Design review of a nanobody against an Aquimarina DUF4248 protein

The target was a DUF4248 domain-containing protein from Aquimarina, and the sequence shown may be just one domain of it.

Target sequence: MSGTIGKTNKRYKAVSKTVLHQAYQCSPYTFRQWIKKINRKLGSYSGGLYTPKQVKIIIDHLGEPPLLEDVIYQSKY

Starting nanobody (VHH), numbered sequentially like the target: QVQLQESGGGLVQAGGSLKLSCTASGLISELLTMGWFRQIARKKREFVASIQGERGYTNYLDSVKGRFIISRDDAKNTLYLQMNSLKPEDTAVYYCAAAKKFPRYGRPEEFDYWGQGTQVTVSS

Co-folded model of the target and the binder:
Amino acid sequence: MSGTIGKTNKRYKAVSKTVLHQAYQCSPYTFRQWIKKINRKLGSYSGGLYTPKQVKIIIDHLGEPPLLEDVIYQSKY
Amino acid sequence: QVQLQESGGGLVQAGGSLKLSCTASGLISELLTMGWFRQIARKKREFVASIQGERGYTNYLDSVKGRFIISRDDAKNTLYLQMNSLKPEDTAVYYCAAAKKFPRYGRPEEFDYWGQGTQVTVSS
């Protein structure tokens, strides 16, 4: 009952690789190694931004980063 | 495929200090999170502290912030919990836990591996 409390719809931002690996508190090299297994699911990265869909794929694989607020739109209410 | 072994529990007076250790072995390269939980008999396991990722991002139960310090030694594959200013309410079995992902703080069901526990008893 209260286990479904305050559930917000998480909307992932489009964010750079730098924002993502900083949210996970790791180096770019380490981050690349952590996501290696899902590279086919991610598709191409043009050196700009991961799309919200790609961000979701990464989070589904690794779990939520320590600095989750850097990669989601926060609910104001 | 990962084994966790705690040590360092015991009896200590209120206000005292104790340092717990947890040695990890097996396929430890896949572990992204390690932490400590505690349990008083017949109660749910309570999150105490965790350390995550390459840079060691830490989380603490509010009631232990400033008193407990989680740390790790990657060369020894050992997780520590330095417990200072101990109180009788800190008395519990302390469990080491580990996960292959980044669990949400406080959620034991998201941890993949568990030690057998070590008793900490704080006398008044």
């Amino acid at each position: 009952m209260s286990g479904t409390i305050g559930k917000t719809n998480k909307r992932y931002k489009a964010v750079s690789k730098t924002v993502l690996h900083q949210a996970y508190q790791c180096s770019p090299y380490t981050f690349r190694q952590w996501i290696k297994k899902i590279n086919r699911k991610l598709g191409s990265y043009s050196g700009g931004l991961y799309t919200p869909k790609q961000v979701k794929i990464i989070i589904d694989h690794l779990g939520e980063p320590p600095l989750l607020e850097d990669v989601i739109y926060q609910s104001k209410y | 495929q990962v084994q966790l072994q705690e040590s360092g529990g015991g009896l200590v007076q209120a206000g005292g200090s104790l340092k717990l250790s947890c040695t990890a072995s097996g396929l430890i390269s896949e572990l992204l999170t390690m932490g400590w939980f505690r349990q008083i008999a017949r109660k749910k396991r309570e999150f105490v502290a965790s350390i995550q990722g390459e840079r060691g991002y830490t989380n603490y139960l509010d009631s232990v912030k400033g008193r407990f310090i989680i740390s790790r030694d990657d060369a020894k594959n050992t997780l520590y919990l330095q417990m200072n200013s101990l109180k009788p309410e800190d008395t519990a079995v302390y469990y080491c836990a580990a996960a292959k992902k980044f669990p949400r703080y406080g959620r034991p069901e998201e941890f993949d591996y568990w030690g057998q526990g070590t008793q900490v008893t704080v006398s008044s």

All structures here were computed, and every effect on binding was a judgment drawn from a modelled interface, with nothing measured.

The first candidate carried L32F in CDR1 of the nanobody, where the leucine rested against target W34. It ranked lower than the starting design, which remained the parent sequence. With F32, the model could not place the nanobody on the target with confidence. An aromatic ring can pair well with tryptophan, but phenylalanine is larger and more rigid than leucine, and the space beside W34 may have been too tight for it.

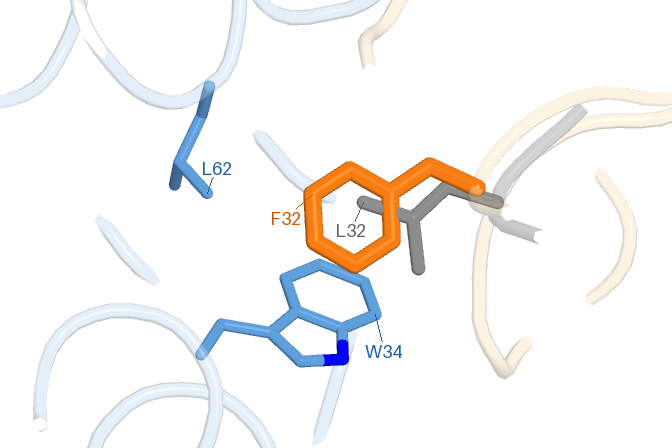
L32F near target W34 and L62, with the old side chain in gray, the new one in orange and the target's residues in blue. Only one of the repeated predictions is pictured each time, with dashes for its possible hydrogen bonds; the discussion ignores those that don't recur across predictions.

G53I put a branched hydrophobic side chain in CDR2, at a glycine that only grazed target W34. Predicted affinity was lower, and the substitution was dropped. No reliable binding mode emerged. Glycine takes up minimal room and permits backbone angles that isoleucine cannot easily adopt, so either crowding or loop strain could have been responsible.

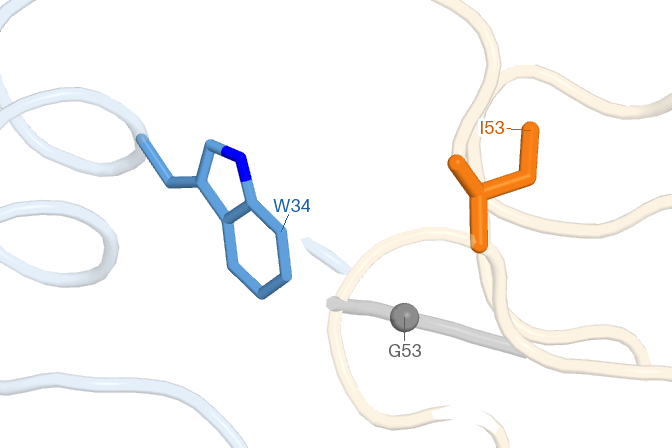
G53I beside target W34, with the variant laid onto the earlier design's pose.

R55I, also in CDR2, replaced an arginine that leaned on target Q25. The modelled interface improved, and this candidate became the parent sequence. I55 kept the contact with Q25, while binder F102 in CDR3 gained side-chain packing against target L62. The arginine had shown no salt bridge, so a compact nonpolar group could probably supply the same packing with less flexibility and no charge to accommodate.

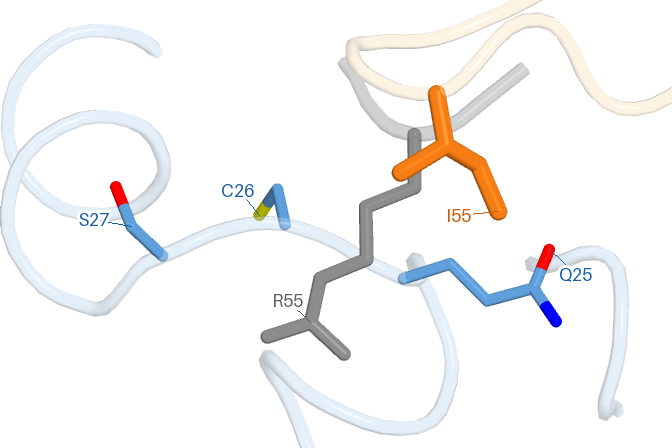
R55I alongside target Q25, C26 and S27.

The next candidate made the substitution E30N in CDR1, at a glutamate with no persistent contact with the target. It was predicted to destabilize the complex severely and was not kept. The model no longer settled on a dependable arrangement of the two proteins. The parent's contacts did not explain this, although target K37 lay nearby, and a neutral, shorter amide would have given up any attraction to that lysine.

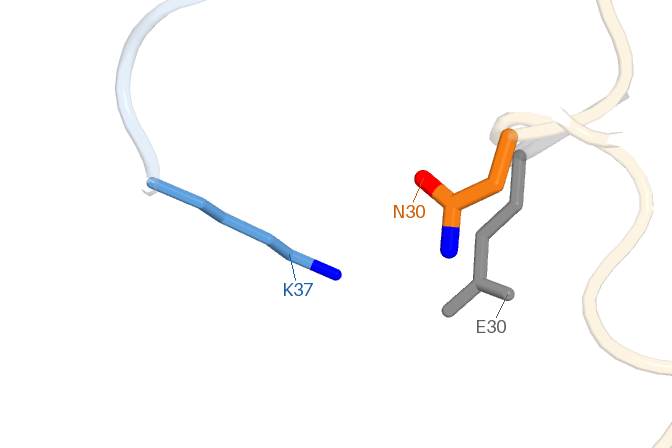
E30N and target K37.

G53N and Y57F were tested together in CDR2, where the glycine lay at the edge of target W34 and the tyrosine lay against target P66. This candidate ranked far lower, leaving the parent sequence unchanged. Its position on the target was uncertain, so no new contacts could be read. The loss of glycine, shared with G53I, was a plausible cause, but removal of the tyrosine hydroxyl could not be ruled out.

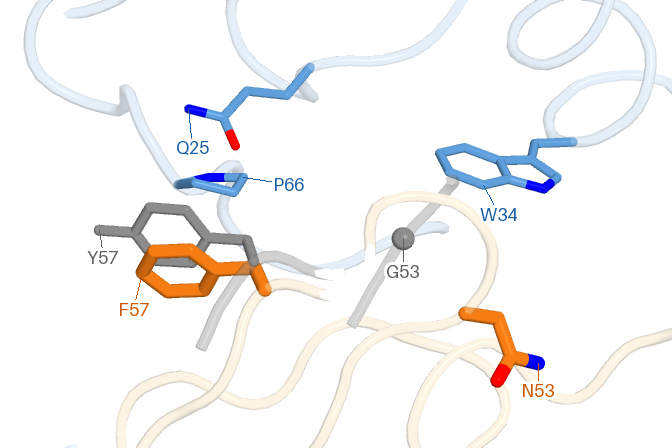
G53N and Y57F with target Q25, W34 and P66.

L32I exchanged the CDR1 leucine that contacted target W34 for its isomer. The substitution was expected to enhance affinity, and it joined R55I in the parent sequence. I32 still lay against W34, and binder R104 lost its packing against target E64 while retaining their salt bridge. The contacts offered no clear reason for the gain. Taken with L32F, it suggested that this site suited an aliphatic group of leucine's size, with branching nearer the backbone perhaps giving a better fit.

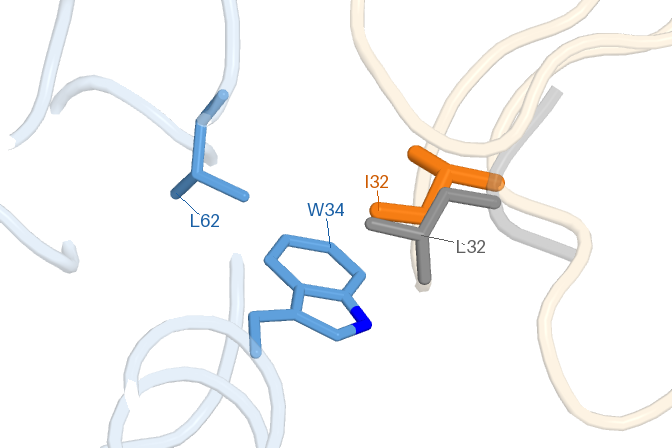
L32I with target W34 and L62.

Another CDR2 candidate combined E54D with I55R, which restored the original arginine. Binder E54 had nestled against target C26 and T30 and formed hydrogen bonds to T30 and the backbone of S27, while binder I55 contacted target Q25. The modelled interface deteriorated, and neither substitution was carried forward. D54 preserved the packing and the bond to T30 but lost the one to the S27 backbone, and R55 still met Q25. Aspartate was probably too short to reach both partners. However, arginine had already fared worse than isoleucine at position 55, so the decline could not be assigned to E54D alone.

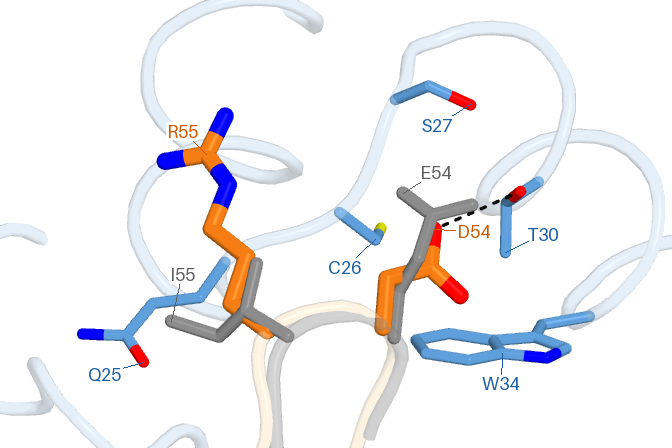
E54D and I55R among target Q25, C26, S27, T30 and W34.

E110L made a CDR3 position hydrophobic, replacing a glutamate that had no lasting hold on the target. Predicted affinity was much lower, so the parent sequence stood. L110 did not engage the target either, and direct contacts could not account for the drop. The glutamate may have helped to shape CDR3 or to balance the several basic residues in that loop.

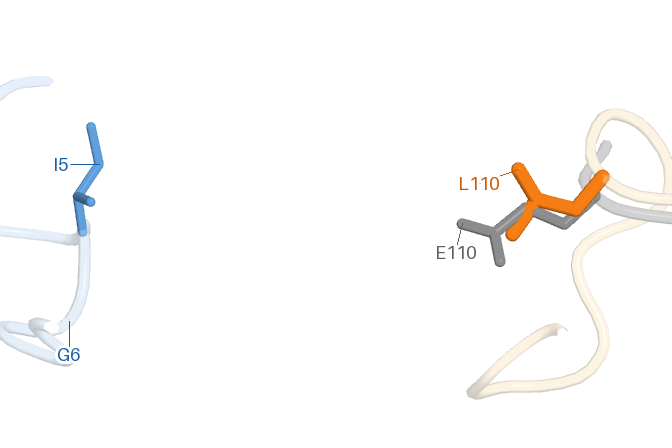
E110L with target I5 and G6.

K101L changed a CDR3 lysine that lay along target L62. It was expected to reduce affinity sharply and was set aside. The leucine variant had no trustworthy docked structure, even though a nonpolar neighbor for L62 might have seemed a natural match. Lysine offers a hydrocarbon stem for packing and a charged tip that can stay solvated or meet polar groups, as it had met the backbone of target D60 in the starting design. The site may have needed both.

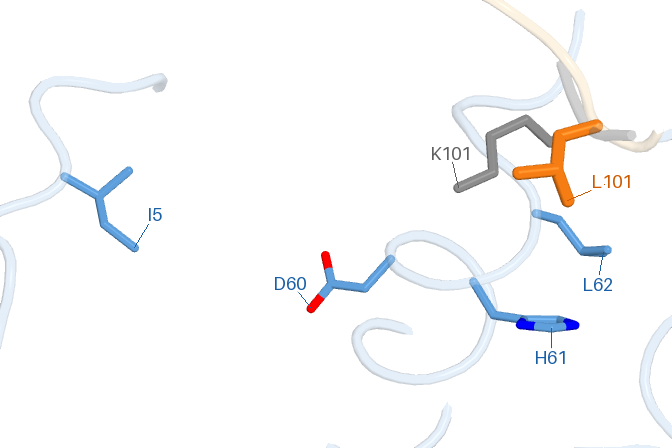
K101L with target I5, D60, H61 and L62.

I55G removed the CDR2 side chain that rested on target Q25. The candidate ranked far below the parent sequence and was discarded. G55 made no consistent contact, and the nanobody shifted on the target. Binder E54 lost its packing with target C26 and its hydrogen bond to the S27 backbone, and binder F102 lost contact with target G63. Binder K101 picked up G63 and a hydrogen bond to the target D60 backbone, evidently without compensating. The isoleucine therefore seemed to steady CDR2 and help hold its neighbor E54 in position.

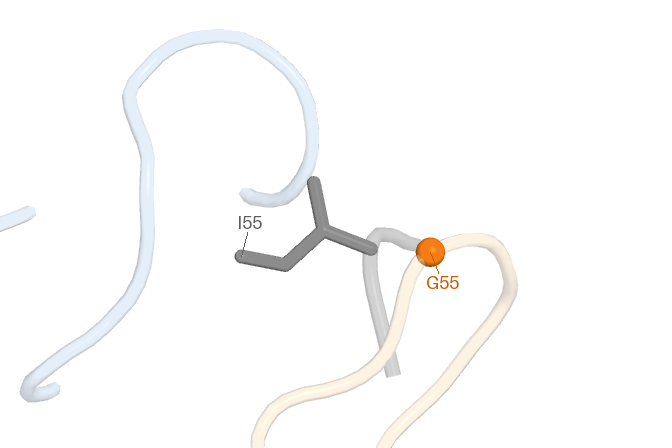
I55G, with the old binder laid onto the new pose and no target residue near enough to be drawn.

E110D shortened the CDR3 glutamate, which stood clear of the target, by one methylene group. Predicted affinity was essentially unchanged, and the parent sequence kept E110. The aspartate likewise formed no regular contact with the target. Set against E110L, this suggested that negative charge, or at least polarity, mattered more here than exact length.

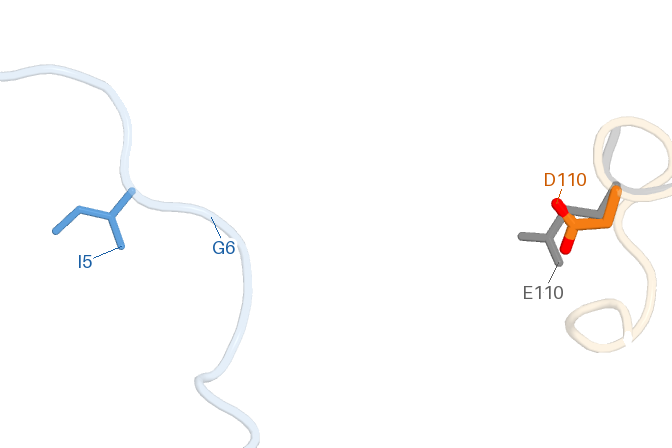
E110D with target I5 and G6.

E110I placed a beta-branched hydrophobic residue at the same noncontacting position. The modelled interface deteriorated markedly, and the glutamate was again retained. I110 stayed out of contact, but binder F102 lost its packing against target G63. Both nonpolar replacements had now been costly while the other acid was tolerated, consistent with an indirect role for the carboxylate in organizing CDR3.

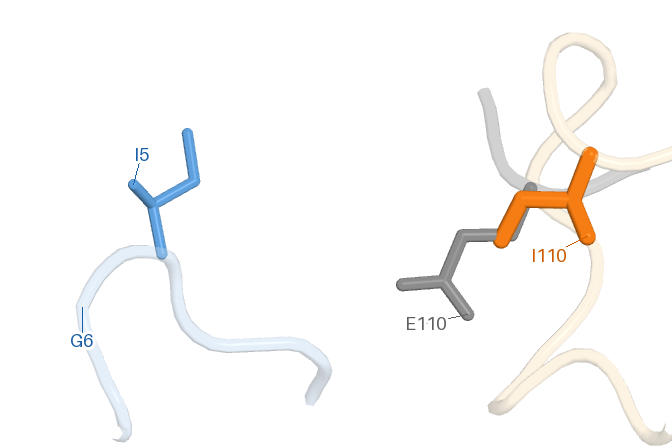
E110I with target I5 and G6.

R104E reversed the charge of the CDR3 arginine that formed a salt bridge with target E64. This was predicted to destabilize the complex, and it was not adopted. E104 found no stable partner on the target. The likely cost was the lost ion pair, along with repulsion from E64. The arginine had been close to the like-charged target K10 in the starting design, but any relief from removing that proximity was apparently insufficient.

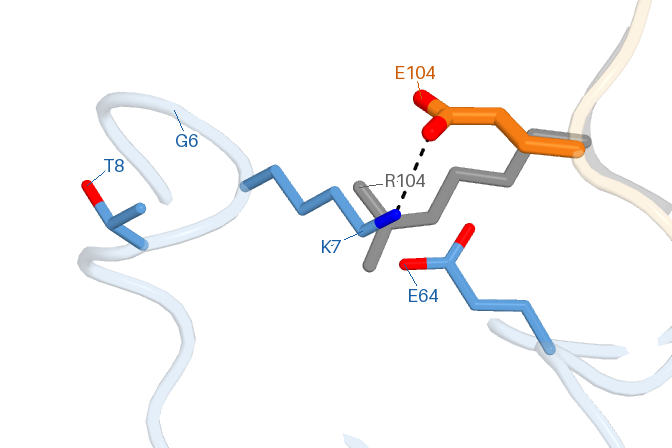
R104E with target G6, K7, T8 and E64.

Y57V in CDR2 was paired with P103A in CDR3. The tyrosine had been lying against target P66, whereas the proline had no sustained contact with the target. The candidate ranked higher, and both substitutions entered the parent sequence. V57 only brushed target Q25, and A103 remained out of contact, so the aromatic contact with P66 appeared dispensable. Alanine may have let the backbone between binder F102 and R104 settle more favorably, or valine may have eased crowding at the edge of the interface. Neither was tested alone, so the credit belonged to the pair.

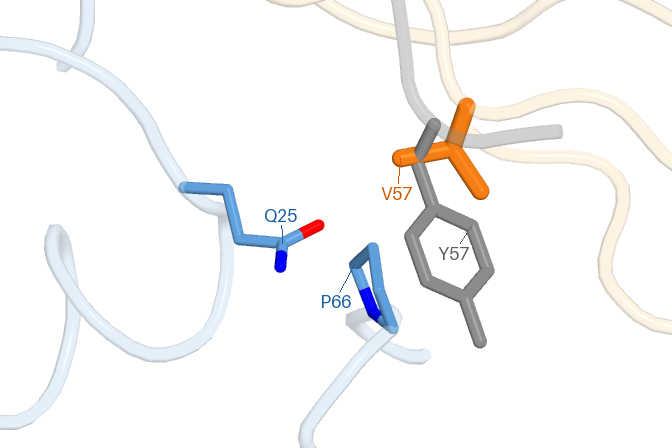
Y57V with target Q25 and P66.

I55P introduced proline where the CDR2 isoleucine met target Q25. Predicted affinity fell steeply, and the isoleucine stayed. The model gave no convincing placement for this variant. Proline is nonpolar, but it restricts the backbone and lacks an amide hydrogen, so it probably distorted the turn that presented binder E54. Together with I55G, it pointed to a need for both a projecting side chain and an ordinary backbone.

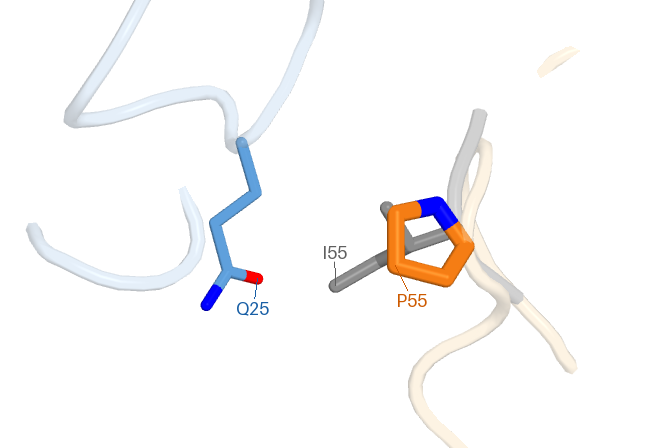
I55P next to target Q25, with the variant laid onto the earlier design's pose.

R104F and Y105H altered adjacent CDR3 residues. In the current parent sequence, R104 lay against target E64 and L68, formed a salt bridge with E64 and donated a hydrogen bond to the target P65 backbone. Binder Y105 also contacted E64 and was hydrogen bonded to it. The combination was predicted to destabilize the complex greatly and was rejected. The docking became too uncertain to show new contacts. Phenylalanine could reproduce none of the arginine's polar interactions, and histidine may have been too short to replace the tyrosine, though their separate effects remained unknown.

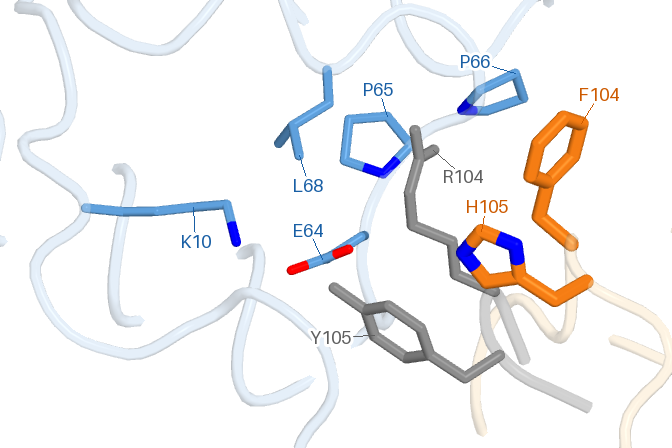
R104F and Y105H with target K10, E64, P65, P66 and L68.

The best design overall carried L32I, R55I, Y57V and P103A. It ranked far higher than the starting nanobody, although confidence in its modelled interface was only moderate.

Final sequence: QVQLQESGGGLVQAGGSLKLSCTASGLISELITMGWFRQIARKKREFVASIQGEIGVTNYLDSVKGRFIISRDDAKNTLYLQMNSLKPEDTAVYYCAAAKKFARYGRPEEFDYWGQGTQVTVSS

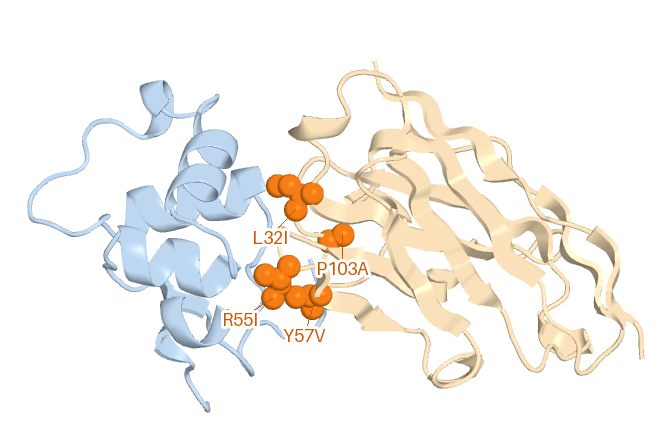
The whole final complex, with the target in pale blue, the binder in pale orange and the side chains that differ from the start as orange spheres.

On this target, the predictions favored a nonpolar center with well-placed polar contacts around it. Binder F102, which was never varied, lay against target Y24, W34, G63 and P66 and shared a backbone hydrogen bond with target L62. Around it, the preferred binder residues were isoleucine at 32 against target W34, isoleucine at 55 against target Q25, and lysine at 101 along target L62. Binder E54 had the reach to bond with both target T30 and the S27 backbone, while binder R104 and Y105 supplied a positive charge and a hydrogen bond donor for target E64. Binder E30 formed a salt bridge with target K37 in the final model, supporting an acid there; binder K100 sat near the same lysine, a possible repulsion that went untested.

The predictions also favored keeping glycine at binder position 53 and an acid at 110, despite their slight or absent contact with the target, and taking V57 and A103 as a pair. They argued against a bulky aromatic at 32, glycine or proline at 55, aliphatic replacements at 101 or 110, and loss of the charge at 30 or 104.